# Shaping a minibinder for a DUF4268 domain

An arginine in the basic C-terminal tail of the target stood out at the binding site, its long side chain offering both a positive charge and a hydrocarbon stem to pack against. The target was a DUF4268 domain-containing protein from Verrucomicrobiota, and the binder was a helical protein of 92 residues. All structures and outcomes here were computed by prediction, and none was measured.

Target sequence: MKKVFPLVSERHKPARLVEQIKGEVKKYLKRERNKSLPDDHDYWGFNCRLGQESGSAKVCHEKEIGKSLDHALAEGWKAIYLEILVEPRKRRSK

Starting binder: MSREEIIAELEEAYQKVLRLAEQHGHDPELMDLLDFITFAIELFENGESRDVLIEAFDSILEALEALIRRFPDVPELKEIYEKIVRLKRAVQ

This is the structural model for those sequences.
């Protein structure tokens, strides 16, 4: 997915919006991990980038997205760009 | 320490953790540690910024701390931890 999530809302405080994003990410990752792998692959991997906008997004591990969202909340970001690209991977051998 | 030497040390750590994971029924936390090490190797291969590299080392160390608490009788985990500390210092 490639999405911009606002952290400013008329209905919800930023902290609640961050928790909603965490839930959406968790659900997305679980759904993608449950898909059938192509032959000769061992697991589903994720290439993630996170930032205030797409042009400034930095590489982020999918298991660190929650901490990065908490950092964005603490820094007062107005929006979060989150990119999660799924790919089949092989384990490094030997 | 060169970038290539750091990658080689991380690959060595990866292989040790892979053997441990196989010995422990592919324990989910050991598998997560493999993922964090793979991530760090890729960051070095891609020439990512120092701040991103340091964060990746910290993720590895945090995962190792939890595993050392769960598996106190597996000395390889502490050895890997000490290696990652040395690699982190070399990047700083």
């Amino acid at each position: 997915m490639k999405k911009v999530f606002p952290l400013v809302s008329e209905r919800h405080k930023p902290a609640r919006l961050v928790e909603q994003i965490k839930g959406e990410v968790k659900k997305y990752l679980k759904r993608e991990r449950n898909k059938s792998l192509p032959d000769d692959h061992d697991y589903w991997g994720f290439n993630c980038r996170l930032g205030q906008e797409s042009g400034s997004a930095k590489v982020c591990h999918e298991k660190e997205i929650g901490k990065s969202l908490d950092h964005a909340l603490a820094e007062g970001w107005k929006a979060i760009y989150l990119e999660i690209l799924v790919e089949p991977r092989k384990r490094r051998s030997k | 320490m060169s970038r290539e030497e750091i990658i080689a040390e991380l690959e060595e750590a990866y292989q040790k953790v892979l053997r441990l994971a196989e010995q422990h029924g592919h324990d989910p936390e050991l598998m997560d540690l493999l993922d964090f090490i793979t991530f760090a190797i890729e960051l070095f291969e891609n020439g990512e910024s120092r701040d991103v590299l340091i964060e990746a080392f910290d993720s590895i160390l945090e995962a190792l701390e939890a595993l050392i608490r769960r598996f106190p009788d597996v000395p390889e985990l502490k050895e890997i931890y000490e290696k990652i500390v040395r690699l982190k210092r070399a990047v700083q």

In the starting model, that arginine, R92, formed salt bridges with binder E11 and E45 and lay against binder Y14, T38 and I41. Binder helix 2 also ran along the target's V59–E64 stretch, while helix 3 offered acidic side chains to target K58 and K67.

## Trial 1: F39K

Incorporating F39K was predicted to reduce affinity. In helix 2, F39 had rested on target V59, C60 and H61, whereas lysine made no lasting contact and the binder docked differently. A flexible, charged chain was probably a poor substitute for a broad nonpolar ring.

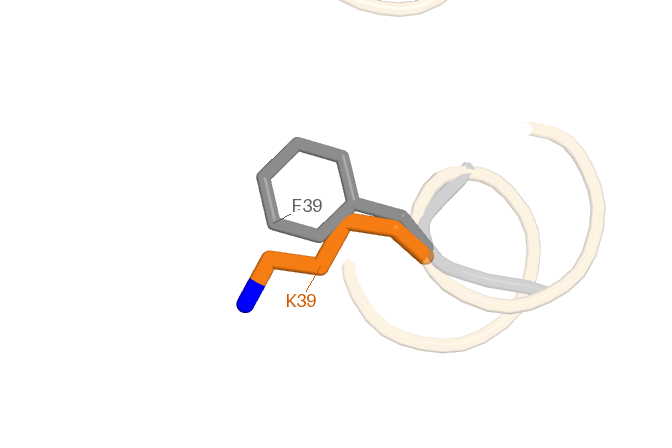
F39K, with the old binder overlaid on the new pose and no target residue near enough to draw; close-ups show old side chains in gray, new ones in orange and target residues in blue. Throughout, dashed lines are the polar contacts of just the one model drawn; only those that persist from model to model count as bonds in the text.

## Trial 2: Y14W

For Y14W, the computed consequence for complex formation was a large loss. The helix 1 tyrosine had lain against target R92, but with tryptophan the complex could not be placed reliably. The larger ring may have been hard to accommodate beside the target's tail.

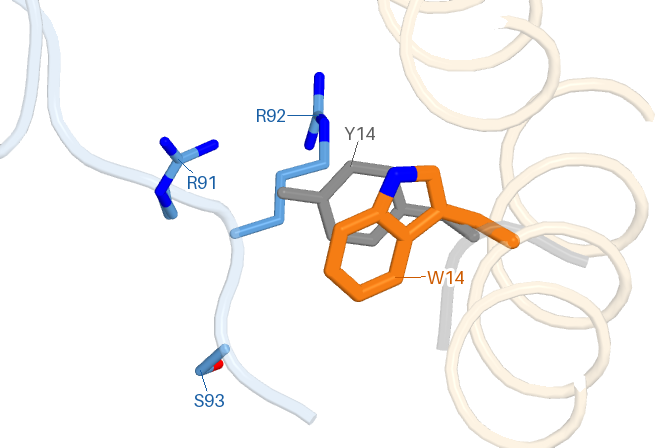
Y14W with target R91, R92 and S93.

## Trial 3: L43V

Were the binder to take on L43V, the expected result would be improved binding. In helix 2, L43 had packed against target V59. Valine only grazed it, but binder E48 now leaned on V59, suggesting that the shorter side chain made room for a neighbor. The change was kept.

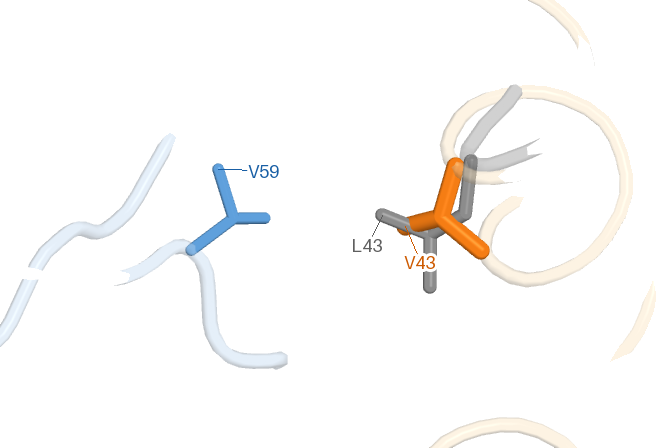
L43V with target V59.

## Trial 4: D51L + E62I

The D51L + E62I variant was predicted to bind less avidly than the best design so far. These helix 3 changes removed the salt bridges from D51 to target K58 and from E62 to target K67. Leucine found no stable partner, and isoleucine merely brushed K67. Losing the charge pairs apparently outweighed any relief from removing binder E62's negative charge near target E64.

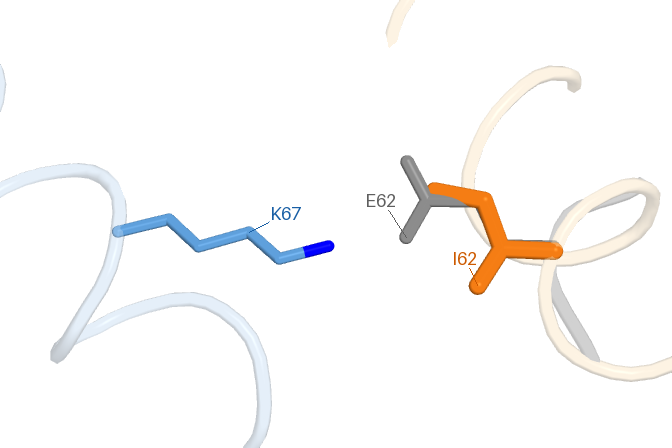
E62I with target K67.

## Trial 5: L18Y + S49P

Incorporating L18Y + S49P was predicted to boost affinity, and both changes were carried forward. In helix 1, L18 had skimmed target R91 and R92, and tyrosine skimmed only R91. Loop position 49 had no persistent target contact before or after. Proline can stiffen a loop, but the contacts neither explained the gain nor identified its source.

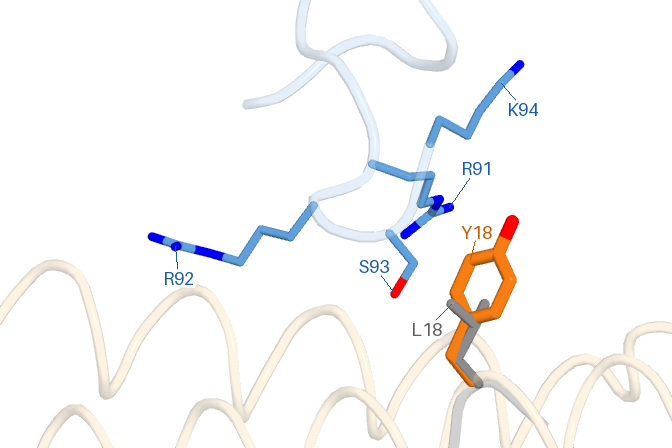
L18Y with target R91, R92, S93 and K94.

## Trial 6: D35E + I41F

The modelled consequence of D35E + I41F was a large loss in binding. In helix 2, D35 had formed a salt bridge with target R91; the longer glutamate instead lay near the like charge of target E62. Phenylalanine at 41 still packed against target R92, although the pose shifted. A misplaced charge, extra bulk or both could have been responsible.

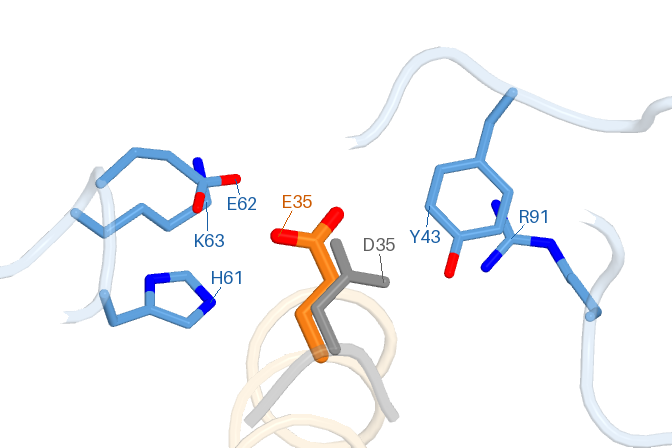
D35E with target Y43, H61, E62, K63 and R91.

## Trial 7: M31Y + T38I

With M31Y + T38I, the expected result was much weaker binding. Both positions lay in helix 2. Tyrosine rested on target R91 as methionine had, and isoleucine packed against target R92, where threonine had only grazed R92 and target Y43. These contacts offered no clear reason for the decline.

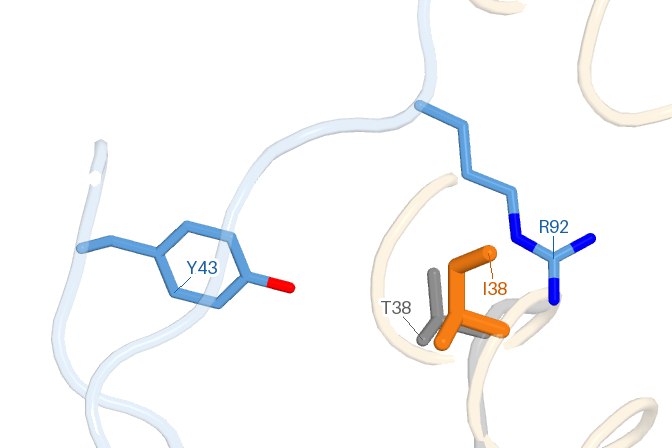
T38I with target Y43 and R92.

## Trial 8: Y18M + F36E

The Y18M + F36E variant was predicted to bind far less avidly than the best design so far, and it had no dependable docking arrangement. Y18 had only brushed target R91, while F36, in helix 2, had lain against target H61 and K63. The ring at 36 seemed the greater sacrifice, but this trial alone could not separate the changes.

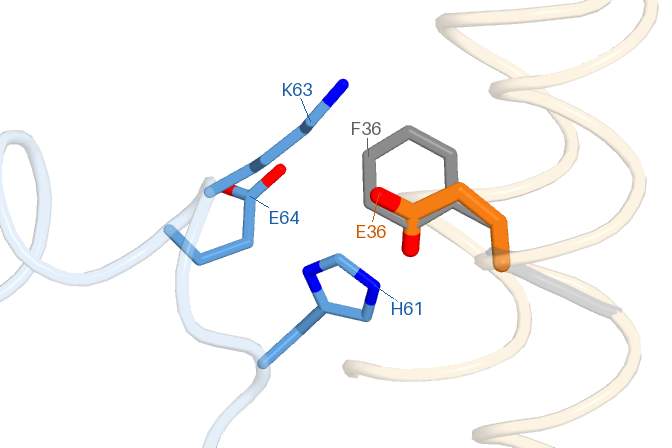
F36E with target H61, K63 and E64, the variant overlaid on the earlier design's pose.

## Trial 9: I41S

Incorporating I41S was predicted to reduce affinity sharply. Isoleucine had packed against target R92, whereas serine made no sustained contact and the binder shifted. A small polar group probably could not replace the nonpolar support beneath the arginine.

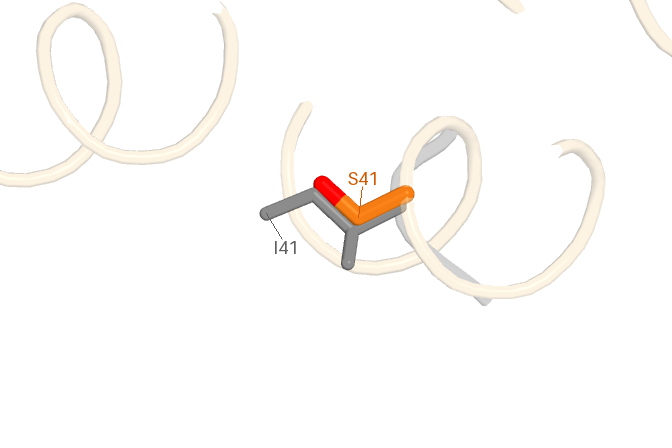
I41S, with the old binder overlaid on the new pose and no target residue near enough to draw.

## Trial 10: Y14Q + Q15N

For Y14Q + Q15N, the computed consequence was a large loss in binding. Y14 had packed against target R92 and hydrogen-bonded to its backbone; glutamine did neither. Next along helix 1, asparagine at 15 traded a glancing contact with target S93 for a hydrogen bond to R92, and binder F36 gained contact with target E64. However, binder E11 and I41 both lost hold of R92, suggesting a wider disturbance around the arginine.

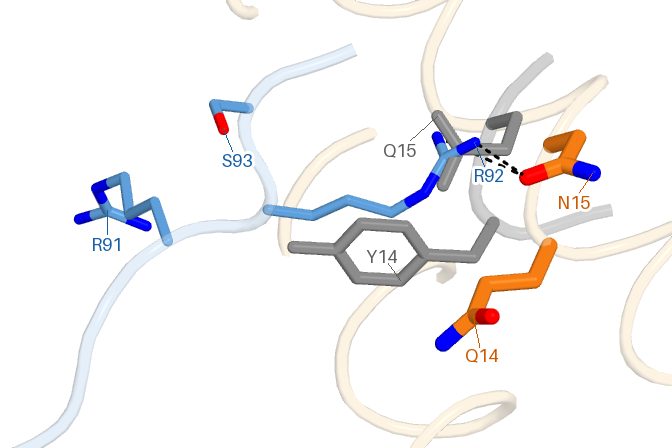
Y14Q + Q15N with target R91, R92 and S93.

## Trial 11: D35N

Were the binder to take on D35N, the predicted result would be a severe loss of binding. Asparagine kept roughly the shape of aspartate but lacked the charge for its salt bridge with target R91, and no reliable pose emerged. Taken with trial 6, this suggested that position 35 needed a negative charge on a short side chain.

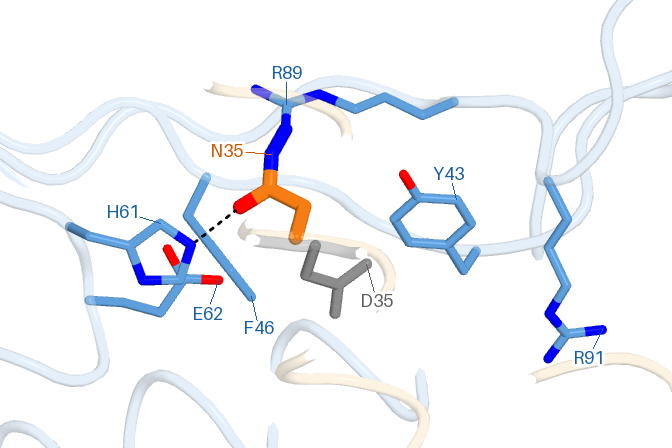
D35N with target Y43, F46, H61, E62, R89 and R91.

## Trial 12: Y18T + F36Q

The Y18T + F36Q variant was expected to bind much less avidly than the best design so far. Threonine gave up tyrosine's faint contact with target R91. Glutamine at 36 retained target K63 but lost H61, and binder E55 came near the like charge of target E64. Poorer packing and repulsion may both have contributed.

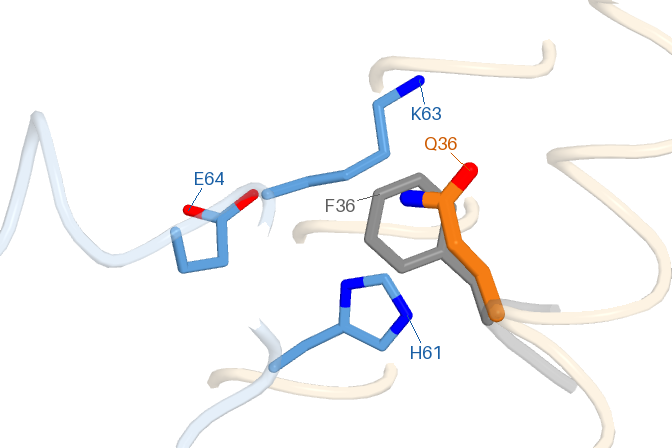
F36Q with target H61, K63 and E64.

## Trial 13: F36E

Incorporating F36E alone was predicted to reduce affinity greatly. As in trial 8, the complex could not be placed with confidence, so this change sufficed without Y18M. Glutamate removed the ring that had covered target H61 and K63, and its charge may also have been unwelcome near target E64.

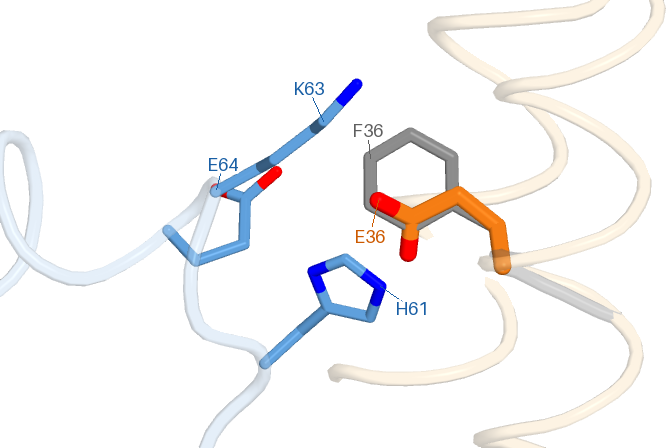
F36E with target H61, K63 and E64, the variant overlaid on the earlier design's pose.

## Trial 14: Y18Q

For Y18Q, the modelled consequence for binding was essentially no difference. Glutamine exchanged a light touch on target R91 for a hydrogen bond to the backbone of target R92. Position 18 evidently did not require a ring in this setting, but with no clear gain, tyrosine stayed.

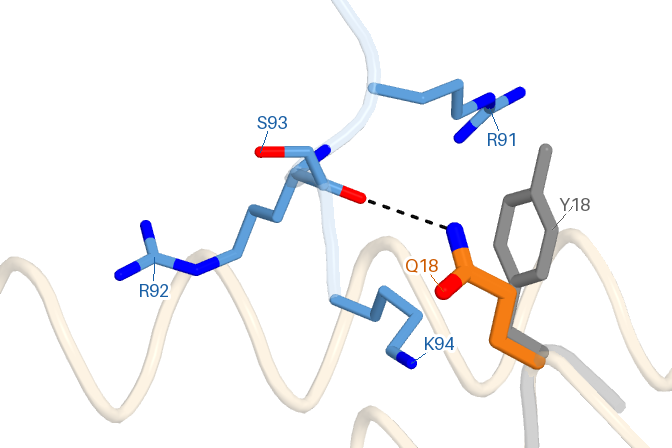
Y18Q with target R91, R92, S93 and K94.

## Trial 15: Y14D + I41L

With Y14D + I41L, the predicted result was improved binding, and both changes were adopted. Aspartate gave up tyrosine's packing and backbone hydrogen bond at target R92 and hydrogen-bonded to target S93 instead, while leucine preserved the nonpolar contact with R92. Elsewhere, binder Y18 settled against target K94, L34 against R91 and V52 against V59.

Unlike the tryptophan and glutamine tried earlier at 14, aspartate was small and acidic, which may have suited the basic tail. Neither change was tested alone, so the credit belonged to the pair.

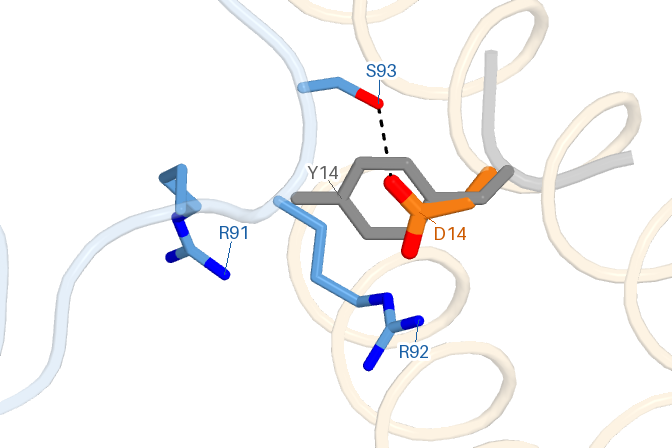
Y14D with target R91, R92 and S93.

## Trial 16: F39H + S59G

The F39H + S59G variant was predicted to bind far less avidly than the best design so far, and no trustworthy pose was found. Histidine put a smaller, more polar ring where F39 had covered target V59, C60 and H61. Glycine removed the hydroxyl through which binder S59 had hydrogen-bonded to target E64, and may have loosened helix 3. Either change could have been costly.

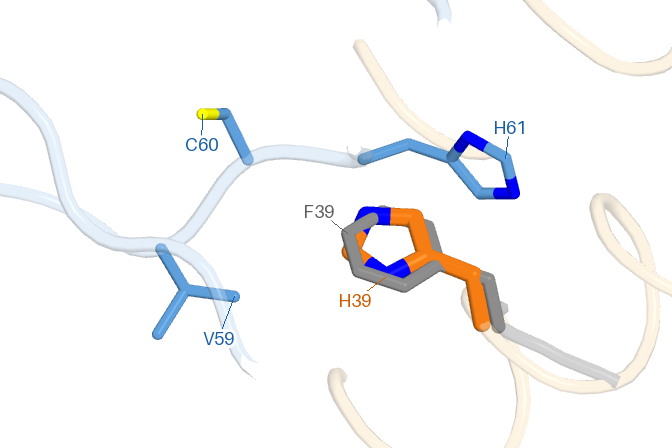
F39H with target V59, C60 and H61, the variant overlaid on the earlier design's pose.

## Trial 17: Y18P + E55Q

Incorporating Y18P + E55Q was predicted to reduce affinity. Y18 by now rested on target S93 and K94, contacts that proline did not maintain. In helix 3, glutamine lost E55's marginal contact with target K58. Proline's tendency to disrupt helices was a plausible cause, though the neutralized charge could also have mattered.

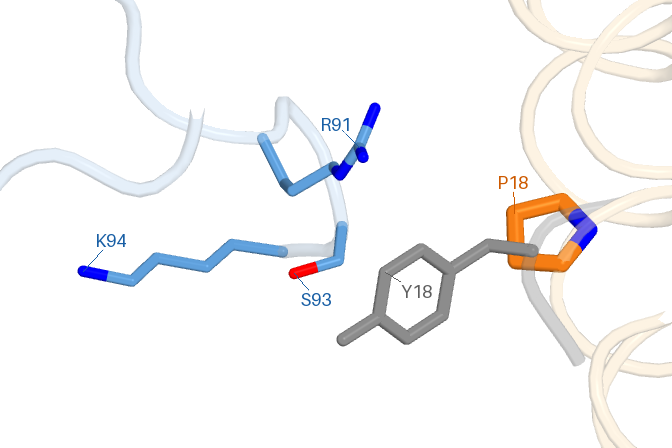
Y18P with target R91, S93 and K94.

## What the predictions favored

The best design overall came from trial 15 and carried Y14D + L18Y + I41L + L43V + S49P. Its interface was modelled with confidence, and it was predicted to bind far better than the starting design.

Final binder: MSREEIIAELEEADQKVYRLAEQHGHDPELMDLLDFITFALEVFENGEPRDVLIEAFDSILEALEALIRRFPDVPELKEIYEKIVRLKRAVQ

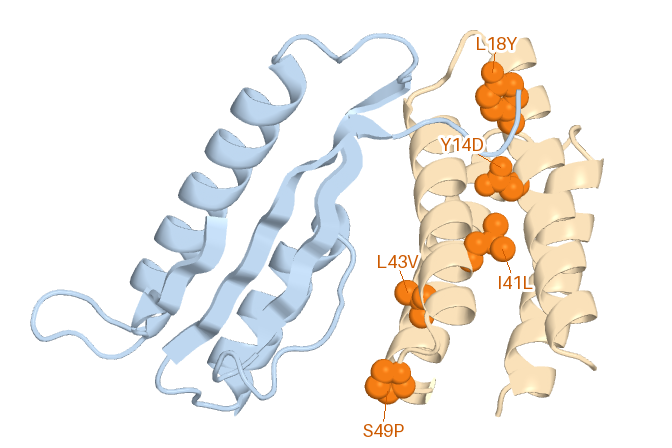
The final complex, with the target in pale blue, the binder in pale orange and side chains differing from the start as orange spheres.

At the target's basic tail, the predictions favored acidic partners combined with nonpolar support. Binder D35 paired with target R91 and L34 packed against it, while E11 and E45 paired with target R92. Position 41 suited a medium aliphatic side chain, with leucine succeeding alongside aspartate at 14. Position 18 was more tolerant, accepting tyrosine or glutamine before that pair was introduced.

Along target V59–K63, the predictions favored phenylalanine at binder positions 36 and 39, with a compact valine at 43. Around these, binder D32, D51 and E62 formed salt bridges with target K63, K58 and K67, respectively, and binder S59 hydrogen-bonded to target E64.

The changes to avoid, by the same predictions, were charged or polar replacements for either phenylalanine, neutralizing D35, serine at 41 and tryptophan at 14. Designs that lengthened D35, stripped the acids from 51 and 62 or put proline at 18 also fared worse, although each carried more than one change.